The target is the ferrichrome ABC transporter ATP-binding protein from Synergistales.

Target sequence: MKLYAFSGLSAGYGGKTVIDGISGGIERGRITALIGPNGGGKSTLLRTLGGLGRYGGSLSFGSREVKDIPRRDFGRMVGFLPQSTSVRAAFSVYEVISLGRLPFHGALEPMRRQDDAIVLESAELAGVEHLLFRTVTELSGGERQRVLFAMTLAQRPGTFLLDEPTSALDPNHSRRIFELLRELAAEGRSVVAAVHDLNSAISYCDDFIALKDGKIRACGPVGLLDGDILRGLYGINFRRYRSEDGKIAWHPE

Starting nanobody, numbered sequentially along the chain: QLQLVESGGGLVQPGGSLRLSCEASGFINRYVTDAWYRQAPGKQRELVAFITSRGITNYADSVKGRFTISRDNAKNTVYLQMNSLRPEDTAIYYCAKFNVLLPEGGLDYWGKGTPVTVSS

Here is the predicted structure of the unmutated complex.
Amino acid sequence: MKLYAFSGLSAGYGGKTVIDGISGGIERGRITALIGPNGGGKSTLLRTLGGLGRYGGSLSFGSREVKDIPRRDFGRMVGFLPQSTSVRAAFSVYEVISLGRLPFHGALEPMRRQDDAIVLESAELAGVEHLLFRTVTELSGGERQRVLFAMTLAQRPGTFLLDEPTSALDPNHSRRIFELLRELAAEGRSVVAAVHDLNSAISYCDDFIALKDGKIRACGPVGLLDGDILRGLYGINFRRYRSEDGKIAWHPE
Amino acid sequence: QLQLVESGGGLVQPGGSLRLSCEASGFINRYVTDAWYRQAPGKQRELVAFITSRGITNYADSVKGRFTISRDNAKNTVYLQMNSLRPEDTAIYYCAKFNVLLPEGGLDYWGKGTPVTVSS
Repeated sequence: MKLYAFSGLSAGYGGKTVIDGISGGIERGRITALIGPNGGGKSTLLRTLGGLGRYGGSLSFGSREVKDIPRRDFGRMVGFLPQSTSVRAAFSVYEVISLGRLPFHGALEPMRRQDDAIVLESAELAGVEHLLFRTVTELSGGERQRVLFAMTLAQRPGTFLLDEPTSALDPNHSRRIFELLRELAAEGRSVVAAVHDLNSAISYCDDFIALKDGKIRACGPVGLLDGDILRGLYGINFRRYRSEDGKIAWHPE
Repeated sequence: QLQLVESGGGLVQPGGSLRLSCEASGFINRYVTDAWYRQAPGKQRELVAFITSRGITNYADSVKGRFTISRDNAKNTVYLQMNSLRPEDTAIYYCAKFNVLLPEGGLDYWGKGTPVTVSS
């Protein structure tokens, strides 16, 4: 079953086209990695899939055109983690994570007590439970990214759109986040993630979409990645390595 | 199919103690928060305590220091130790499980409740 389908999809910002007439689809219940060089359109595609901004062509979520889905309804189904955010208000970590619950009450309704449990479990899963009373503006970039990931978890969406969710994290925390994404997919949720680290995409994701210059250059199961695709994306040769348990890794020459 | 059965309720004098148990049958995902709620007559159901999947506990202010939530994963059982009981603790106590990895509107599981009466 397709989660997203798009045809001739074009999108950008500030009057500049960044995604230039792409066509394809994203499978439901899987982790799809967006890979490719910076500036190739990964963040713009994620924002567009999340219903943020205008687009040309067609883009469906399930059987519905994304621009026709009411913002409130879409916000209950899809969680979006941007690459970087500035939080201008002096919110506590608890308050920021609690914003994930907003789609489930009226604008003036108080949080329900079960929301507290969801917020705290989400904080624990993201490894920020020890920061709950801290002000978000006082956190490191990596801590803030994990807080925003916890907010997205607290939304409990069916679909996660994640822009470099591990970019500010050391290898241990990065591995833990990817393992959690695999658990989300095992529970039937869908994940689309812009992933900078090629080997993390290969190790933890099911499918890929390779973007360069606003175009899809290749897509499919991660096992289809090869040296020719990677050379086309990055302009350099890659050497393939195989671990003793058969895992594949690629390294620039 | 996950089913939750509470036990251990009853009548107790003020200052006494009770230990509630919530036994789960069926498959349990390891990312589950366990919680105890209570509902006094004419009142809305309120969260009393919860324990996250990694064991972080939290308590309502009204019971902090008197109640302790714990979990035995080998027995699929969650406990609420209630000490220094007061008449205002009189309620039907419910256990619940929340799986944060499930989408909103997914299966949140509730027991049928066990009554606790603290005679004044």

All complexes here are modelled, and all binding outcomes are predicted rather than measured.

## Variant 1

Q: The starting design is the baseline, and it has no reliable pose from which to read contacts. State whether L101W, in CDR3, is favourable or unfavourable for predicted binding.

A: Unfavourable. The pose remains uncertain, so no contact explains the cost of the larger side chain.

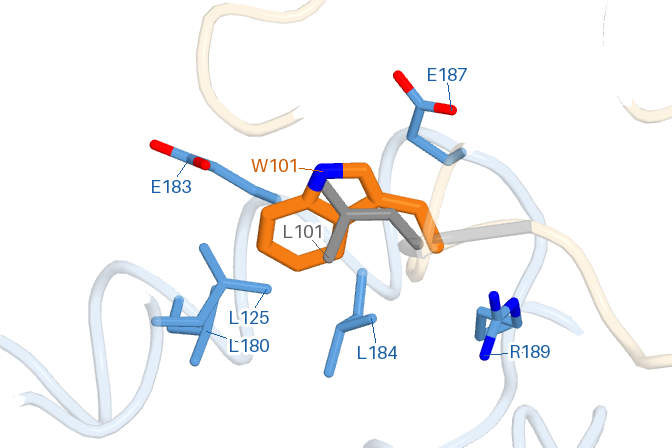
L101W near target Leu180, Leu184 and Glu187, with the old side chain gray, the new one orange and target residues blue. Here and below, any dashes link polar atoms that lie close in one sampled model; the text counts only contacts that most of the models share.

## Variant 2

Q: Binder Tyr31 (CDR1) and Glu104 (CDR3) have no assignable contacts. Claim: Y31F/E104D binds better than the baseline. Agree or disagree?

A: Disagree; it is predicted to bind worse. No dependable pose emerges, and the two swaps' effects cannot be separated.

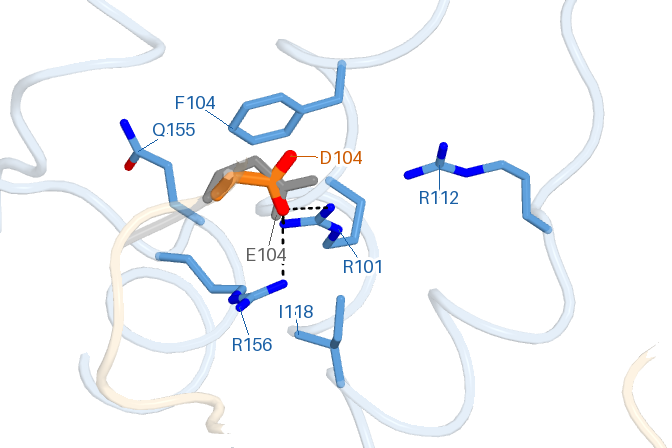
E104D near target Arg101, Phe104 and Arg156.

## Variant 3

Q: L102I/P103L changes neighbouring CDR3 residues whose partners are unknown. Predict the direction in which affinity shifts.

A: Downward; predicted affinity drops. Losing proline might loosen the loop, but the model is too uncertain to say.

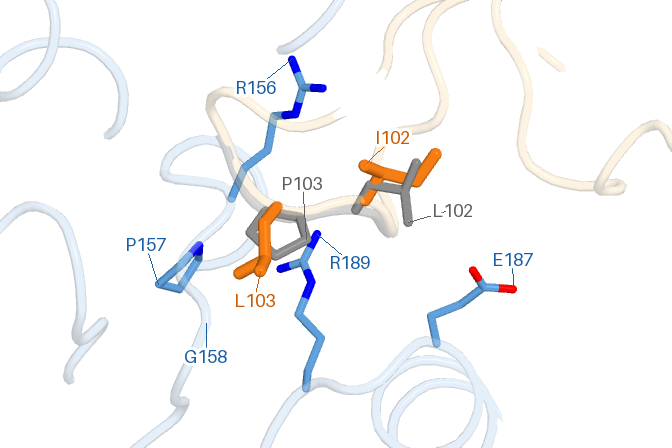
L102I/P103L near target Arg156, Pro157 and Arg189.

## Variant 4

Q: T52K puts a long, positive side chain at CDR2 Thr52, whose contacts are unresolved. Does the variant lose affinity?

A: Yes, predicted affinity is lost, again with no trustworthy pose to explain why. The starting design remains the baseline.

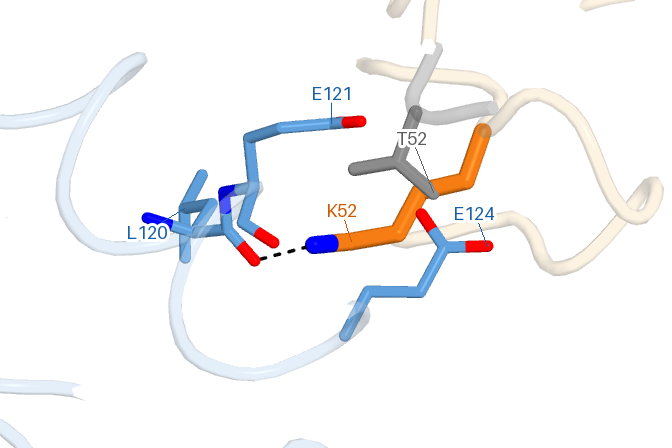
T52K near target Leu120, Glu121 and Glu124.

## Variant 5

Q: Neither Arg54 (CDR2) nor Val100 (CDR3) has defined contacts. Is R54G/V100M favourable or unfavourable for predicted binding?

A: Strongly favourable, and it becomes the baseline. The binder now has a defined pose, with its Gly54 backbone hydrogen-bonded to target Glu124. Its Met100 lies against target Ile118, Glu121, Leu125 and Arg156 and makes a backbone hydrogen bond to Arg189. Methionine may fill this partly hydrophobic patch better than valine, and glycine may let CDR2 approach closely, but neither swap is tested alone.

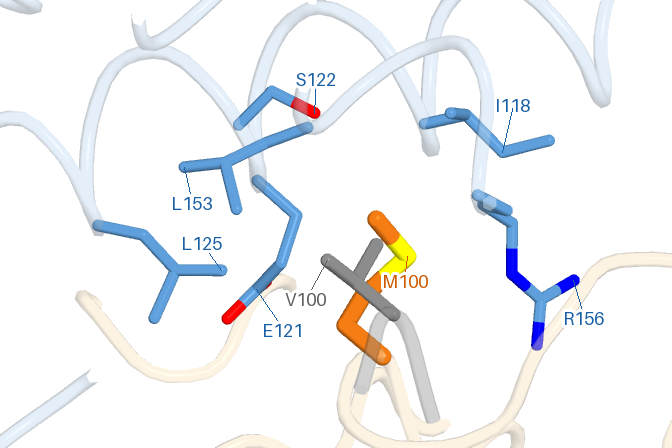
V100M among target Ile118, Glu121, Leu125 and Arg156.

## Variant 6

Q: CDR1 Asn29 grazes target Glu187, while CDR2 Thr52 rests against and hydrogen-bonds to target Glu124. Claim: N29V/T52N improves on the baseline. Agree or disagree?

A: Disagree; predicted binding is far worse. Val29 has no lasting contact, and Asn52 only brushes target Leu120, Glu121 and Glu124. Glu124 also loses its contacts with binder Gly54 and Ile56, suggesting that CDR2 is displaced, though either swap could contribute.

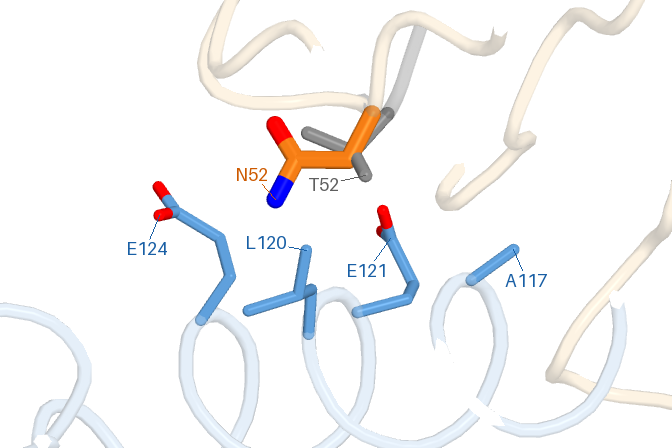
T52N near target Leu120, Glu121 and Glu124.

## Variant 7

Q: Binder Glu104 forms salt bridges with target Arg101 and Arg156, leans on target Phe104, and bonds backbone to backbone with Arg156. Which way does E104Y shift affinity?

A: Steeply downward, by prediction, and the binder can no longer be placed reliably. A bulky, neutral ring probably cannot replace a carboxylate that pairs with two arginines.

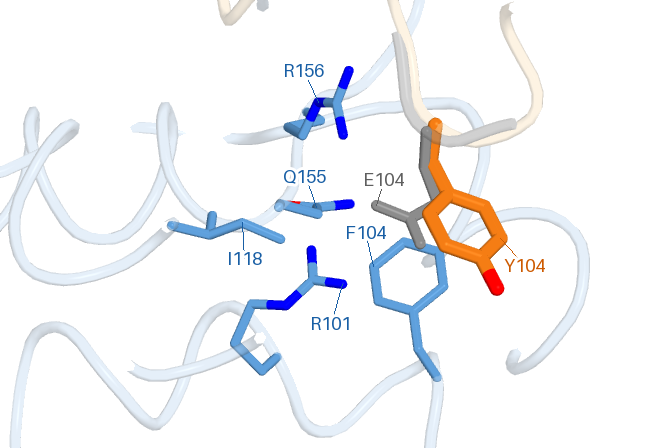
E104Y near target Arg101, Phe104 and Arg156.

## Variant 8

Q: In CDR2, Thr52 engages target Glu124, and Ser53 hydrogen-bonds to target Glu121 through both side chain and backbone. Does T52S/S53N lose affinity?

A: Yes, the predicted loss is large. Ser52 still bonds to Glu124 and touches target Leu120, but Asn53 keeps only the backbone bond. Binder Tyr37 and Ile56 gain contacts with target Gln114 and Glu129, respectively, without compensating. Ser53's missing hydroxyl is a plausible cause, although Thr52's methyl may also matter.

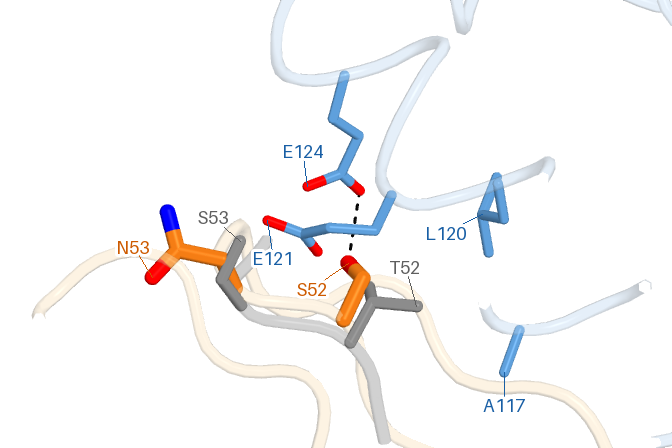
T52S/S53N near target Leu120, Glu121 and Glu124.

## Variant 9

Q: In CDR3, Asn99 makes a backbone hydrogen bond to target Arg156, and Leu107 has no persistent partner. State whether N99D/L107F is favourable or unfavourable.

A: Favourable for predicted binding, so both swaps join the baseline. Asp99 keeps the bond and Phe107 gains no partner, so the contacts do not explain the improvement. Extra negative charge might suit the target's nearby arginines.

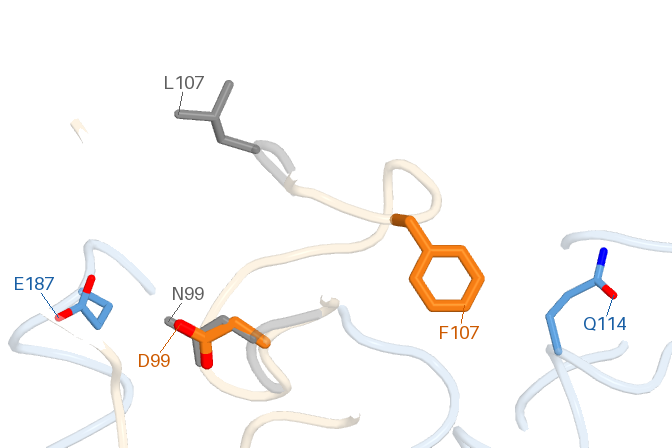
N99D/L107F with target Gln114 and Glu187.

## Variant 10

Q: CDR2 Asn58 hydrogen-bonds to target Arg113, and CDR3 Pro103 rests on target Arg189. Claim: N58K/P103Q is a better binder than the baseline. Agree or disagree?

A: Disagree; it is expected to bind worse. Gln103 reaches target Pro157 and Gly158 as well as Arg189, and Lys58 lies against target Leu120. However, Arg113 loses its bonds to position 58 and to the backbone of framework Leu47. Lysine cannot accept a hydrogen bond from arginine, which may explain part of the drop.

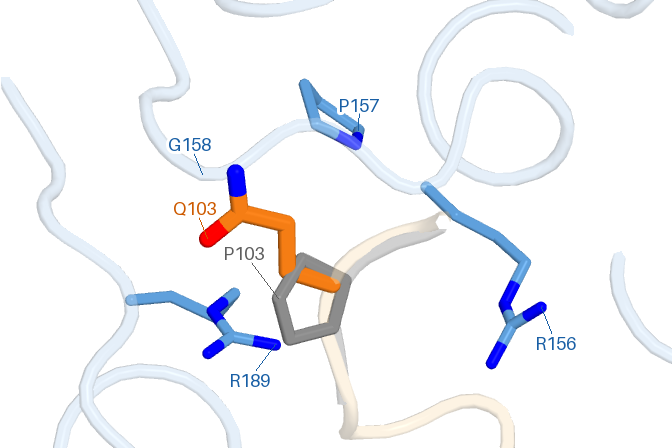
P103Q near target Pro157, Gly158 and Arg189.

## Variant 11

Q: E104D shortens the binder acid that pairs with target Arg101 and Arg156 and touches target Phe104. Predict the direction in which affinity shifts.

A: Neither direction; predicted affinity is about unchanged, and the baseline keeps Glu104. Aspartate retains all the contacts and adds packing against Arg156. Together with the tyrosine result, this suggests that charge matters more than exact length.

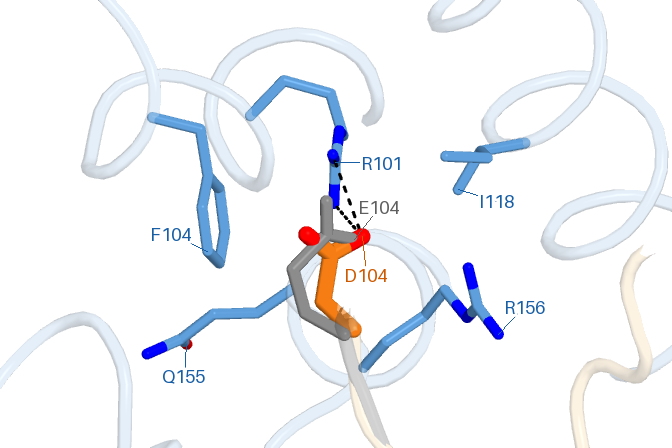
E104D beside target Arg101, Phe104 and Arg156.

## Variant 12

Q: CDR3 Phe107 makes no sustained contact with the target. Does the F107Q variant lose affinity?

A: No, predicted affinity is roughly preserved, and Phe107 stays in the baseline. Glutamine finds no stable partner either. The ring looks dispensable, hinting that Asp99 mattered more in variant 9.

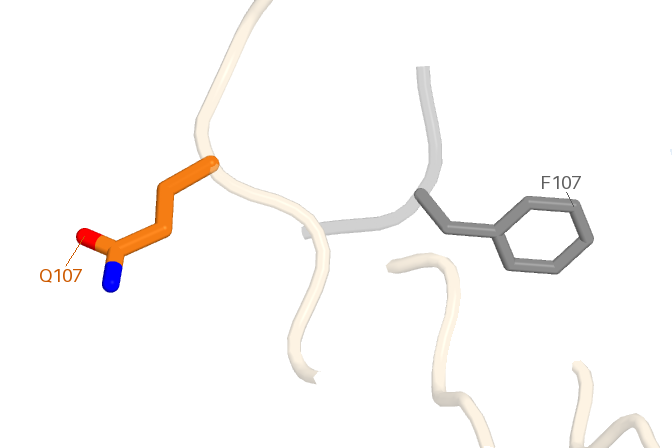
F107Q, with the old binder overlaid on the new pose and no target residue near enough to draw.

## Variant 13

Q: CDR3 Phe98 sits against target Ala117 and Ile118. Is F98E favourable or unfavourable for predicted binding?

A: Unfavourable. Glu98 touches target Ile118 and Arg156, even forming a salt bridge with the latter, but leaves Ala117. Stripping water from a carboxylate beside a hydrophobic surface may cost more than the bridge returns.

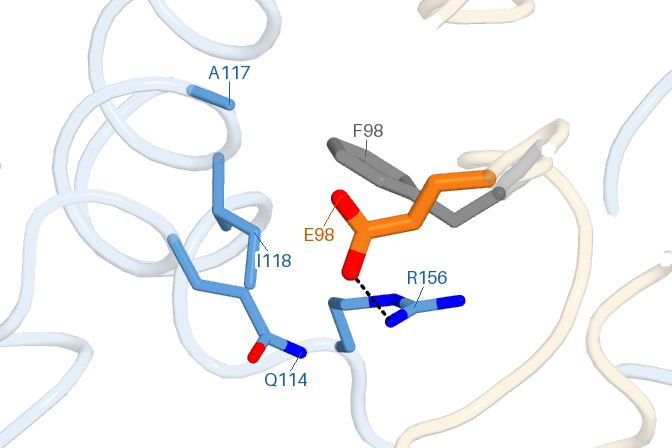
F98E near target Ala117, Ile118 and Arg156.

## Variant 14

Q: N58L replaces the binder amide bonded to target Arg113 with a similarly sized hydrocarbon. Claim: this variant beats the baseline. Agree or disagree?

A: Disagree; modelled binding is far worse. Leu58 merely skims target Asp116 and Leu120, and Arg113 loses its bonds to both this position and binder Leu47. This single swap suggests that the amide holds the arginine in place for both interactions.

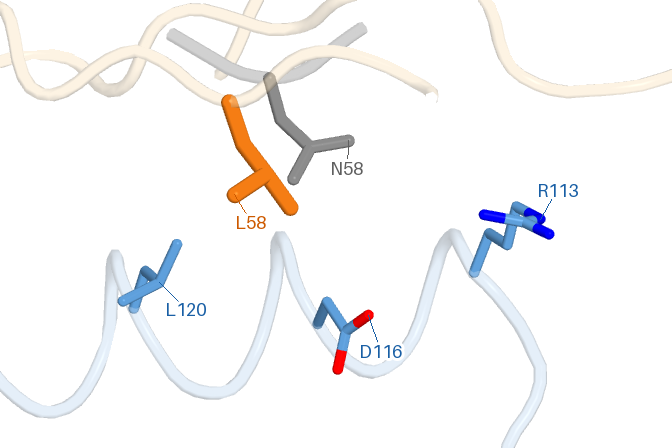
N58L near target Arg113, Asp116 and Leu120.

## Variant 15

Q: Binder Asn58 bonds to target Arg113, whereas CDR3 Asp108 has no regular partner. Which way does N58S/D108T shift affinity?

A: Downward; computed affinity falls sharply. Ser58 only grazes Arg113, and Thr108 only grazes target Gln114. Binder Tyr59 gains a backbone bond to Arg113 and binder Phe98 meets Gln114, but these do not make up the loss. Serine may be too short to replace asparagine, although removing Asp108's charge could also hurt.

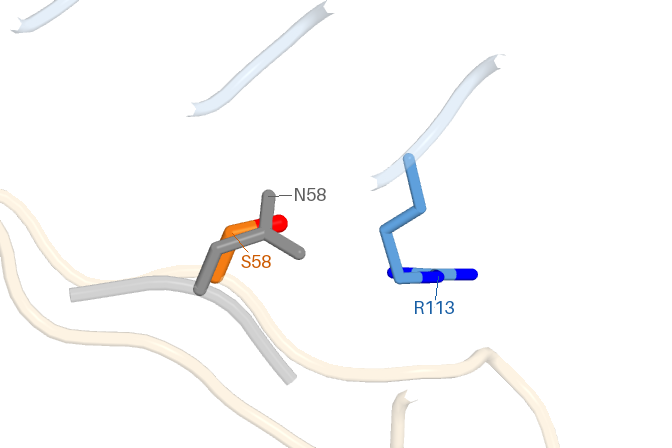
N58S beside target Arg113.

## Variant 16

Q: F98L replaces the binder ring lying against target Ala117 and Ile118 with a smaller, branched side chain. Does the variant lose affinity?

A: No, it gains predicted affinity and becomes the baseline. Leu98 nestles against target Ile118 and Arg156. Binder Leu47 gains contact with target Gln114, and binder Ile56 trades target Glu124 for Leu120. Leucine may let the surfaces settle together better while staying nonpolar, unlike glutamate.

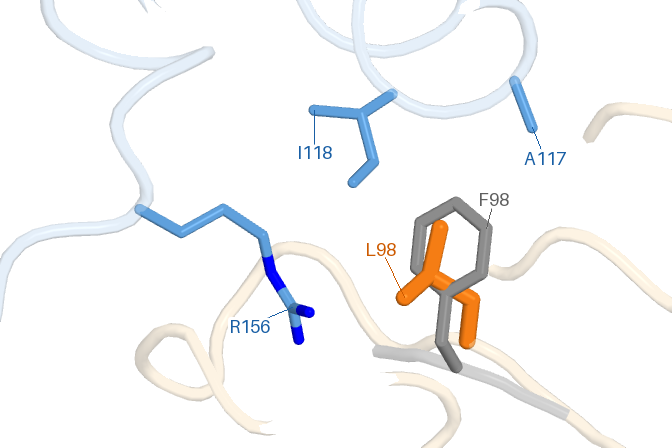
F98L near target Ala117, Ile118 and Arg156.

## The final design

Variant 16 is the best overall. It carries R54G/F98L/N99D/V100M/L107F, has a confidently modelled interface, and is predicted to bind far better than the start.

Final sequence: QLQLVESGGGLVQPGGSLRLSCEASGFINRYVTDAWYRQAPGKQRELVAFITSGGITNYADSVKGRFTISRDNAKNTVYLQMNSLRPEDTAIYYCAKLDMLLPEGGFDYWGKGTPVTVSS

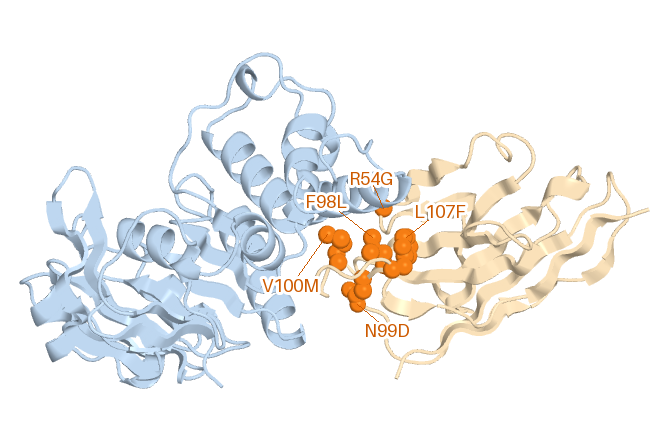
The final complex, with the target pale blue, the binder pale orange and side chains that differ from the start as orange spheres.

## What this target wants

In CDR3, the predictions favour nonpolar Leu98 and Met100 against target Ile118 and Arg156, with binder Leu101 against target Leu184. They also favour an acid, glutamate or aspartate, at binder position 104 to pair with target Arg101 and Arg156. The loop's backbone bonds repeatedly to target Arg156 and Arg189. Binder Asp99 may help, while position 107 accepts either phenylalanine or glutamine.

In CDR2, they favour compact Thr52, Ser53 and Gly54 facing target Glu121 and Glu124, and the Asn58 amide for target Arg113.

They disfavour tyrosine at binder position 104, glutamate at 98, and swaps that break the Arg113 hydrogen bonds. Larger side chains at 52 and 101 also fare poorly, although that evidence comes from paired swaps or uncertain poses.